# Side-chain preferences of a minibinder against an HTH araC/xylS-type domain

The target is an HTH araC/xylS-type domain-containing protein from Hyphomicrobiales.

Target sequence: MRAVRLPSSQAVHAVIVASLRHGDATLDSTARALKISARTLQRHLGRMGTSHSEMLAKARLHIACRLLVDSSKRLSDIAKFLGYTNASSFSRAFVRLMKVQPVIYRRQQLARKHGQARHRRPCAIDR

Starting binder sequence: SLDDVFAAMANLGFTEKDQEQFQKFYDENAAKNPDMEPADIVFDAMADLLMYKDEERRKGGGNQ

Folding the sequences together gives this model.
């Protein structure tokens, strides 16, 4: 009855994505932006079946997929945008999660875009 | 509603102009993807905003 009002899933997602560009995206900074305690945020994310680190990794992957398909950026530029050390580190992380090389993912999605713009395959983590 | 999203964006230092641009991306994405969950639409719109601001910085806002 006296439960702390929890931020919407929308607000949590927005803050996590925005945190990619801040360089110090932490549980504490995320909770501060949402006006709740870090403990409350951690518990809330746990009830959602996730964690701060998992959501941050998901956000990185999501934006990576967008940059691969919606831009002509080189893998090195995508890696830099997302805070990876280099293109190799980005590629390894991408393959681990998507089970496909970023260059191949881009090629596959661009082929789909020319044939079926509305049936783009989402990132695995977004499912 | 997007009210708590805008409040969180303000806490992170996003301007009203940024929020207006976010709303445009949100509306565009929602129209293209009517079956998408609101949280996923927000996720995409924030990604769009970050990419948009990075592009504007590169073209003329940052170093020229």
């Amino acid at each position: 009855m006296r439960a702390v009002r929890l931020p919407s899933s929308q607000a949590v997602h927005a803050v996590i994505v925005a945190s990619l560009r801040h360089g110090d995206a932490t549980l504490d900074s995320t909770a501060r932006a949402l006006k709740i305690s870090a403990r409350t945020l951690q518990r809330h994310l746990g009830r959602m079946g996730t964690s701060h680190s998992e959501m941050l990794a998901k956000a990185r992957l999501h934006i990576a997929c967008r940059l691969l398909v919606d831009s002509s950026k080189r893998l090195s530029d995508i890696a830099k945008f997302l805070g990876y050390t280099n293109a190799s580190s980005f590629s390894r992380a991408f393959v681990r999660l998507m089970k496909v090389q970023p260059v191949i993912y881009r090629r596959q999605q661009l082929a789909r875009k020319h044939g079926q713009a509305r049936h783009r395959r989402p990132c695995a983590i977004d499912r | 509603s997007l009210d708590d999203v805008f409040a969180a964006m303000a806490n992170l230092g996003f301007t009203e102009k940024d929020q207006e641009q976010f709303q445009k991306f949100y509306d565009e994405n929602a129209a293209k993807n009517p079956d998408m969950e609101p949280a996923d639409i927000v996720f995409d719109a924030m990604a769009d905003l970050l990419m948009y601001k990075d592009e504007e910085r590169r073209k003329g806002g940052g170093n020229q």

All structures and outcomes described here are computational predictions, and no binding has been measured.

## The third helix and the amino terminus

The starting design serves as the initial reference. The M51E mutation replaces a methionine in the binder's third helix that lies against Arg66 and Leu67 of the target. The calculation is indifferent to it, and the reference stands. Glu51 forms a salt bridge with target Lys73 instead, which may offset the lost packing.

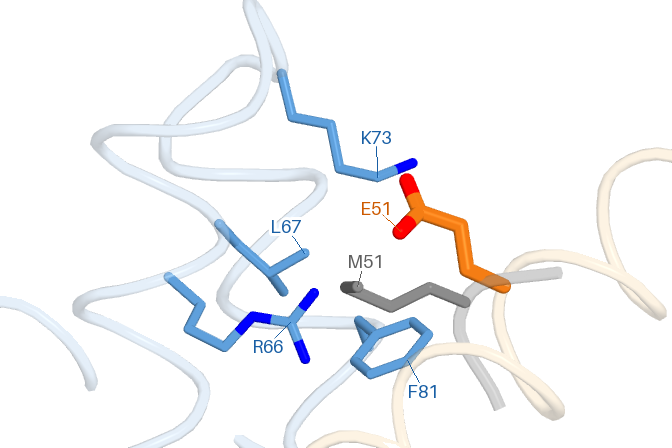
The M51E site near target Arg66, Leu67, Lys73 and Phe81, with the old side chain in gray, the new one in orange and target residues in blue. Here and below, any dashes link polar atoms that lie close in one sampled model; the text goes by what most predictions agree on, which may be fewer bonds.

L2S alters a leucine near the binder's amino terminus that has no stable contact with the target. The mutant is neither favored nor disfavored. Ser2 also stays out of the interface, which probably explains why its polarity does not register.

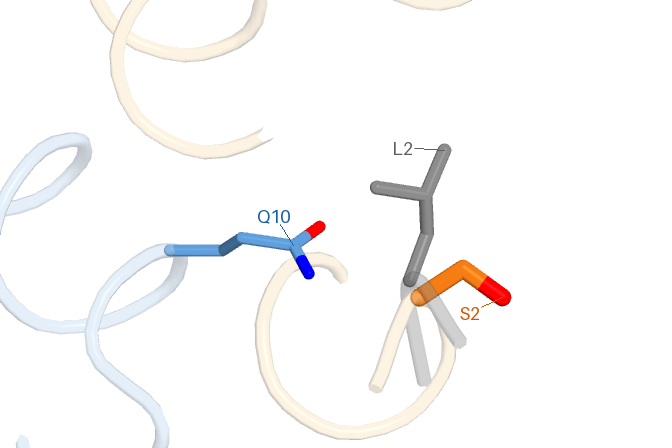
The L2S mutation, shown with target Gln10.

In the third helix, M46F exchanges a methionine that rests on Ala14, Val17 and Ala18 of the target. The calculation strongly disfavors this mutant. Phe46 meets the same residues, but binder Ala39 loses target Gln10 and binder Met51 loses target Arg66. A rigid ring may be too bulky for this shallow surface, displacing the helix on either side.

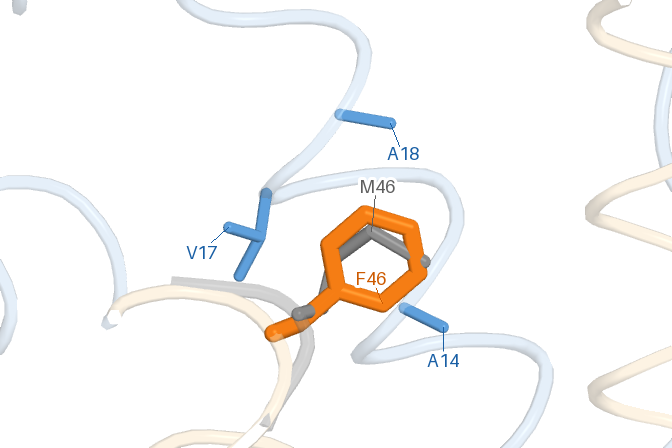
The M46F mutation beside target Ala14, Val17 and Ala18.

L2A returns to the binder's noncontacting Leu2. The result is neutral. Like serine, alanine forms no lasting contact, suggesting that the interface asks little of this position.

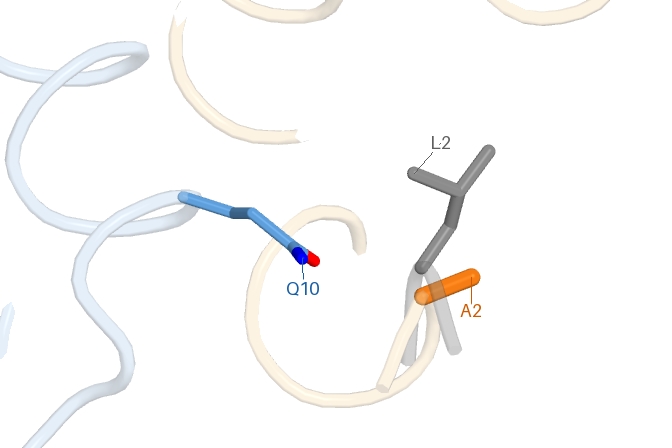
The L2A mutation, shown with target Gln10.

## The surface around target Ser8 and His13

The next mutant combines D4F and P38Y. Asp4, in the binder's first helix, hydrogen-bonds to target Ser8, including its backbone, and touches target Ala11. Pro38, in the third helix, lies against target Gln10. The pair is heavily disfavored. Phe4 cannot make those hydrogen bonds and lies instead on target Arg5, Leu6, Pro7 and Leu34, while Tyr38 has no stable partner. Binder Val5 and Val42 also lose target Gln10, and other first-helix contacts rearrange. The binder appears to sit differently, though neither mutation can be blamed alone.

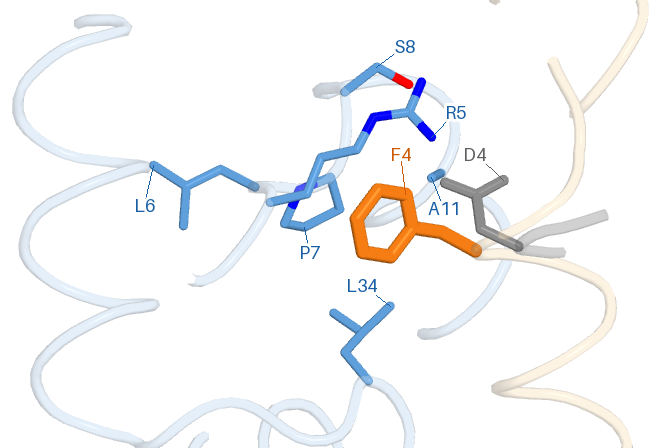
The D4F mutation among target Arg5, Leu6, Pro7, Ser8, Ala11 and Leu34.

F43Y and A47L together alter the middle of the binder's third helix. Phe43 sits among target His13, Val17, Ala59 and His62, whereas Ala47 reaches only target Ile63. The calculation favors this mutant, which becomes the reference. Tyr43 keeps the ring's neighbors and adds a hydrogen bond to target His13, and Leu47 extends across target Ile63, Arg66, Leu67 and Phe81. Nearby contacts shift too: binder Asp44 now meets target Arg66, while binder Asp54 loses its salt bridge to target Lys73. Fuller coverage of a largely hydrophobic patch is a plausible cause of the gain, but the mutations are not tested separately.

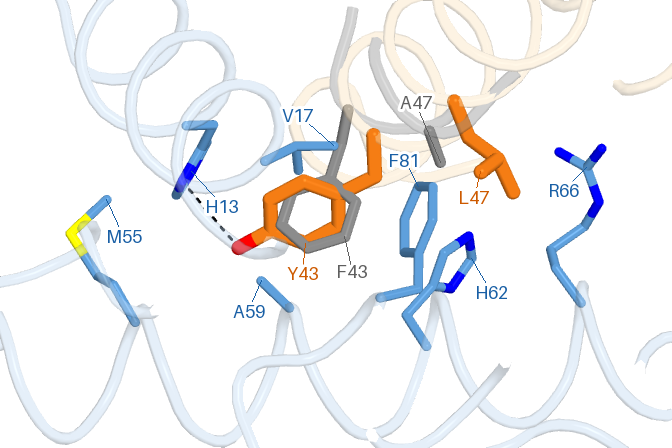
The F43Y and A47L mutations with target His13, Val17, Ala59, His62, Arg66 and Phe81.

Y43M then replaces the binder's new tyrosine, which both touches and hydrogen-bonds to target His13. This mutant is favored as well, and the reference now carries Met43 and Leu47. Methionine contacts the same target residues without the hydrogen bond, and another bond, from binder Tyr26 to target Gln10, also disappears. Neither therefore seems essential, and a flexible chain may fit this recess better than the tyrosine ring.

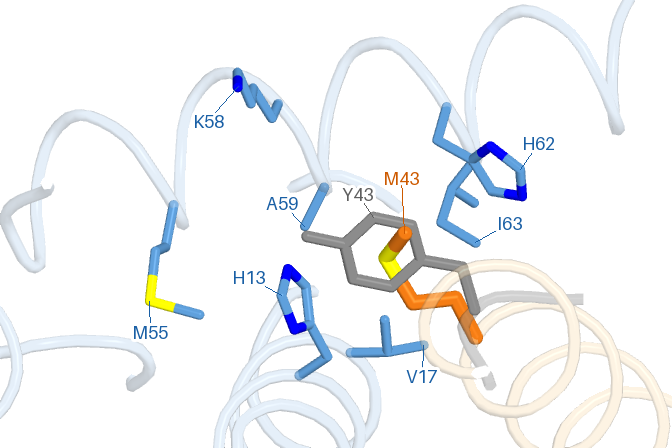
The Y43M mutation among target His13, Val17, Ala59 and His62.

## The face of the third helix

A39V and L50M change binder residues that touch, respectively, target His13 and target Val17 and Phe81. The calculation shows no preference, so neither is retained. Val39 stays against target His13, and Met50 additionally reaches target Ala18 and Arg21, while binder Pro38 loses target Gln10. The wider reach brings no net benefit in this pairing.

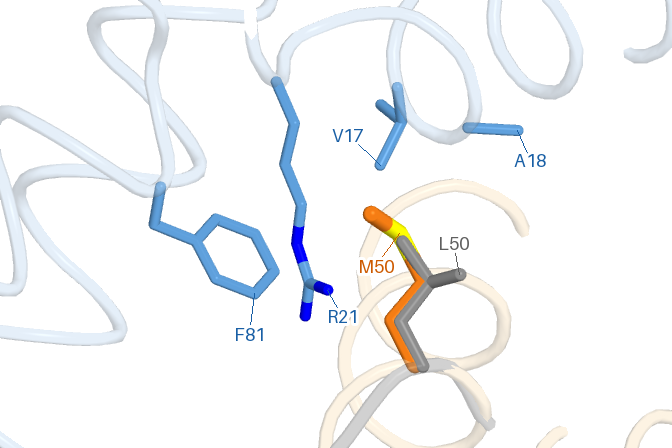
The L50M mutation near target Val17, Ala18, Arg21 and Phe81.

L47I substitutes an isomer for the binder leucine that spans target Ile63, Arg66, Leu67 and Phe81. The mutant is disfavored. Ile47 keeps target Ile63 and Arg66 and picks up His62, but loses Leu67 and Phe81. A new backbone hydrogen bond between binder Asp44 and target Arg66 does not make up the difference. Branching close to the backbone probably keeps isoleucine from reaching the far side of the patch.

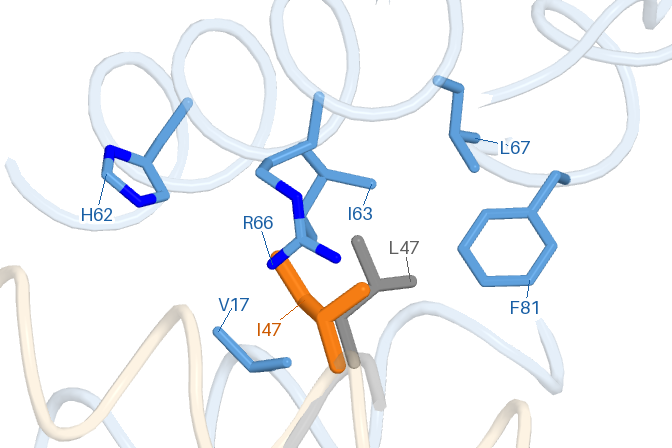
The L47I mutation with target His62, Ile63, Arg66, Leu67 and Phe81.

A39K places a long, charged side chain where the binder's alanine touches target His13. The outcome is essentially unchanged. Lys39 keeps that contact and finds no salt-bridge partner on the target, so its charged end may simply face solvent.

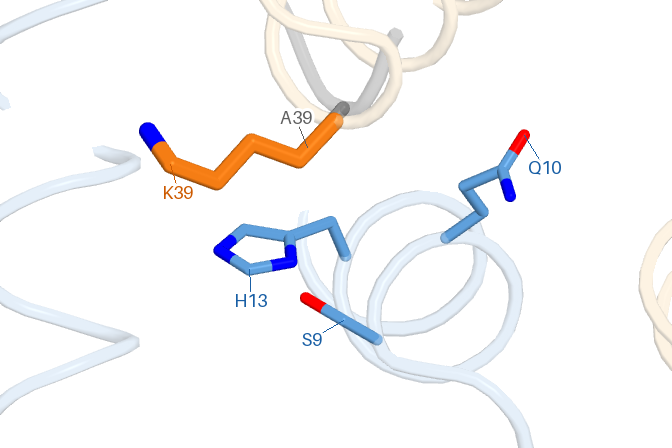
The A39K mutation near target Ser9, Gln10 and His13.

Another mutant pairs L47I with M51W. In the reference, binder Leu47 covers the patch from target Ile63 to Phe81, and binder Met51 only grazes target Leu67. The calculation disfavors the combination. Trp51 spreads over target Leu67, Lys73, Asp77, Ile78 and Phe81, while Ile47 touches Ile63, Arg66 and Leu67 but again misses Phe81. Since L47I is disfavored alone, it is the likelier cause, and the broad tryptophan contact fails to rescue it.

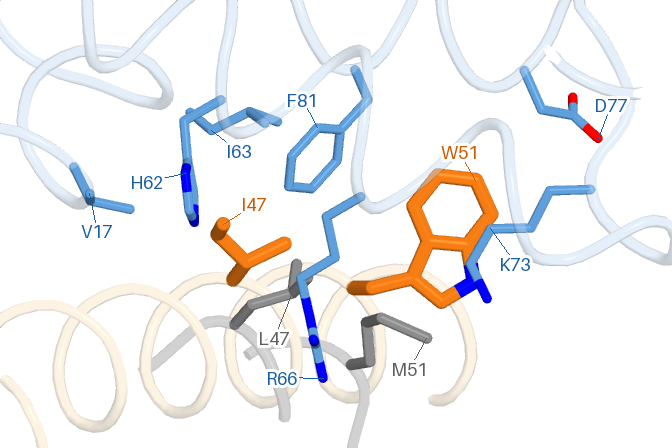
The L47I and M51W mutations with target Ile63, Arg66, Lys73, Asp77 and Phe81.

L47M offers an unbranched chain in place of the same binder leucine. The calculation treats the two as roughly equivalent, and leucine stays. Met47 preserves the contacts with target Ile63, Arg66, Leu67 and Phe81, supporting the inference that reach across this patch matters more than hydrophobicity alone.

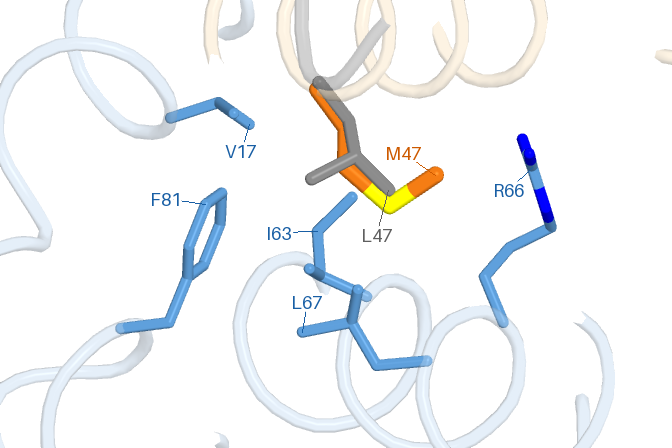
The L47M mutation beside target Ile63, Arg66, Leu67 and Phe81.

## Around target His62, Leu67 and the Gln10 helix

L12T and D44Y are introduced together. Leu12, in the binder's first helix, lies on target Val15 and Ala33. Binder Asp44 hydrogen-bonds to target His62 and forms a salt bridge with target Arg66. This mutant is disfavored by the calculation. Thr12 retains only target Ala33. Tyr44 still hydrogen-bonds to target His62 and touches Arg66, but cannot pair with its charge, and binder Asp40 loses target His62. Reduced hydrophobic contact, the missing salt bridge or both could be responsible.

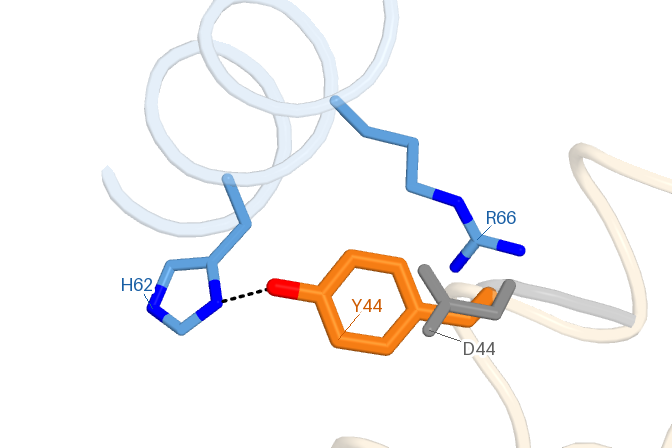
The D44Y mutation beside target His62 and Arg66.

A39W and D40E enlarge adjacent binder residues that contact target His13 and His62, respectively. The pair proves neutral and is not kept. Each new side chain retains its histidine partner. Glutamate conserves the charge, and even tryptophan appears to find room, as would be expected at the rim of an interface.

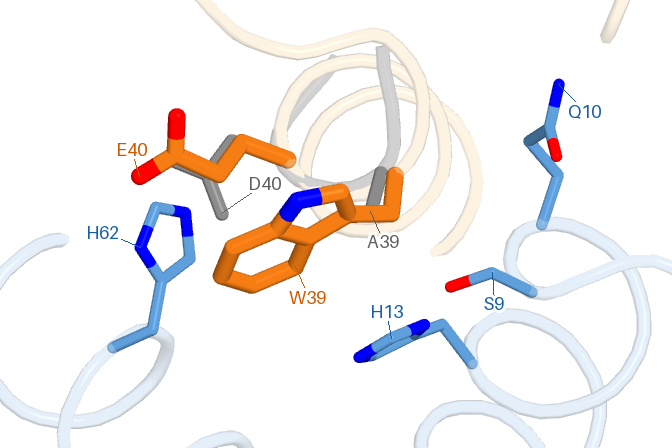
The A39W and D40E mutations with target Ser9, Gln10, His13 and His62.

M51V shortens the binder methionine that brushes target Leu67. The calculation registers no appreciable change. Val51 has no stable target contact, which suggests that this position contributes little in the present reference.

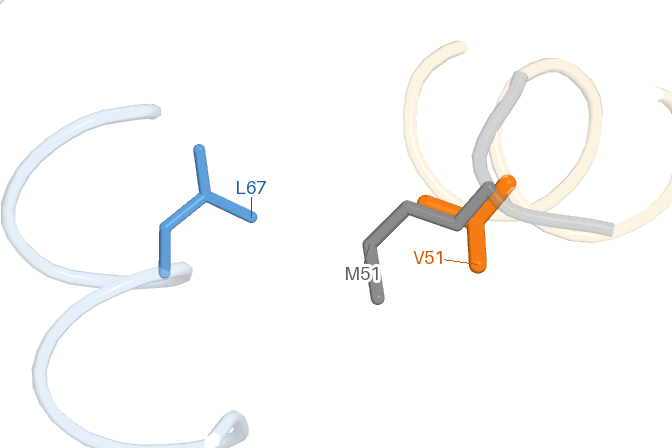
The M51V mutation, shown with target Leu67.

V5H and P38N introduce polar groups around target Gln10. Binder Val5 touches both this residue and target Ala11, and binder Pro38 touches the glutamine alone. The calculation disfavors the mutant. His5 and Asn38 keep the same partners, and the only loss is between binder Asp4 and target Ala11. The contacts do little to explain the outcome or to separate the two mutations.

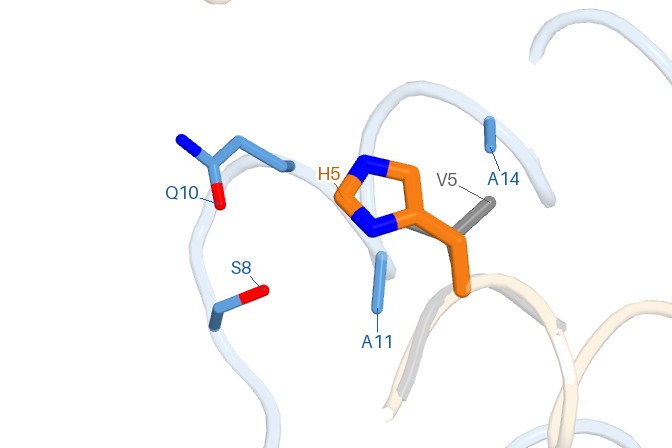
The V5H mutation near target Ser8, Gln10, Ala11 and Ala14.

M46V puts a smaller residue where the binder's methionine now rests on target Val17 and Ala18. It is neither favored nor disfavored, and methionine remains. Val46 touches both residues as well as target Ala14. Taken with the earlier phenylalanine mutant, this suggests that the site accepts aliphatic chains of different lengths but has little room for a ring.

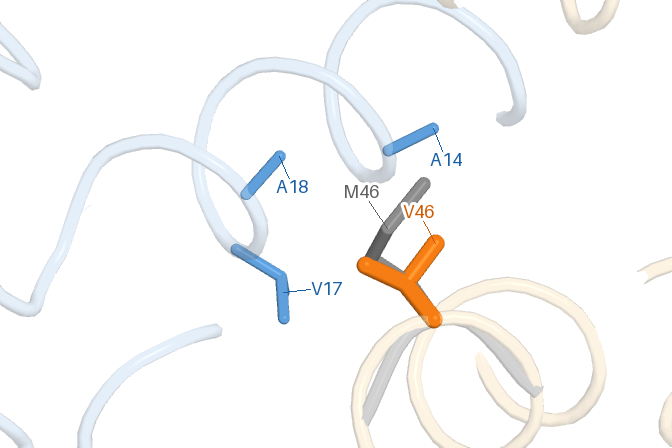
The M46V mutation beside target Ala14, Val17 and Ala18.

A39G removes the binder methyl group that touches target His13. The calculation is again indifferent. Gly39 makes only glancing contact with target Gln10 and His13, so the side chain here seems dispensable.

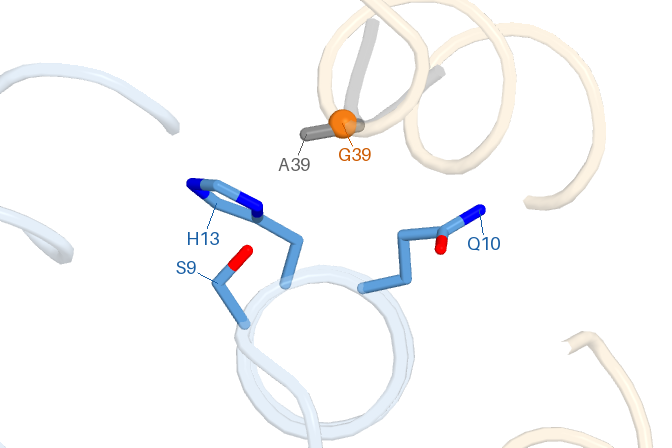
The A39G mutation near target Ser9, Gln10 and His13.

## The interface as a whole

The best design overall is the reference obtained with Y43M, which differs from the start by F43M and A47L. The calculation strongly favors it over the starting design and predicts its interface with confidence.

Final binder sequence: SLDDVFAAMANLGFTEKDQEQFQKFYDENAAKNPDMEPADIVMDAMLDLLMYKDEERRKGGGNQ

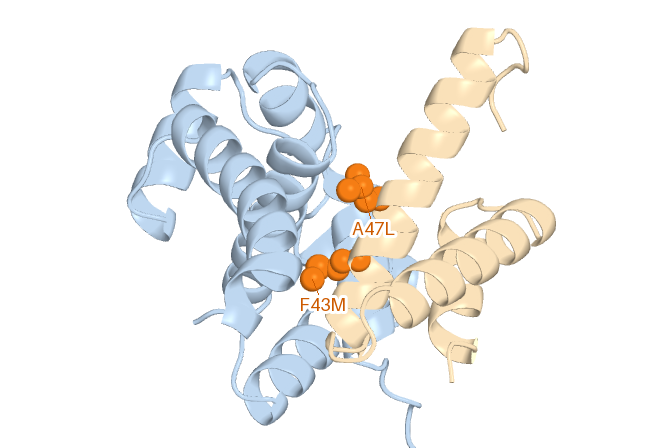
The whole final complex, with the target in pale blue, the binder in pale orange and side chains that differ from the start as orange spheres.

The predictions favor a binder whose third helix lays well-fitted aliphatic side chains along the target. At binder position 43, among target His13, Val17, Ala59 and His62, methionine is preferred to tyrosine. Position 47 is best served by leucine or methionine, which reach from target Ile63 to Phe81. Position 46 accepts methionine or valine against target Val17 and Ala18, and Leu50 continues the hydrophobic stripe.

Acidic binder residues border this core in the model, with Asp44 and Asp48 pairing with target Arg66, and Asp54 with target Arg21. The binder's Asp4, Val5, Leu12 and Pro38 hold the region around target Ser8, Gln10 and Val15. The predictions support keeping these four and Asp44, although the evidence comes only from paired mutations, and Asp48 and Asp54 are untested. Binder positions 2, 39 and 51 tolerate varied side chains. The calculation argues against phenylalanine at 46, isoleucine at 47 and aromatic residues at 4 and 38 together, and it gives no reason to add bulk merely to touch more of the target.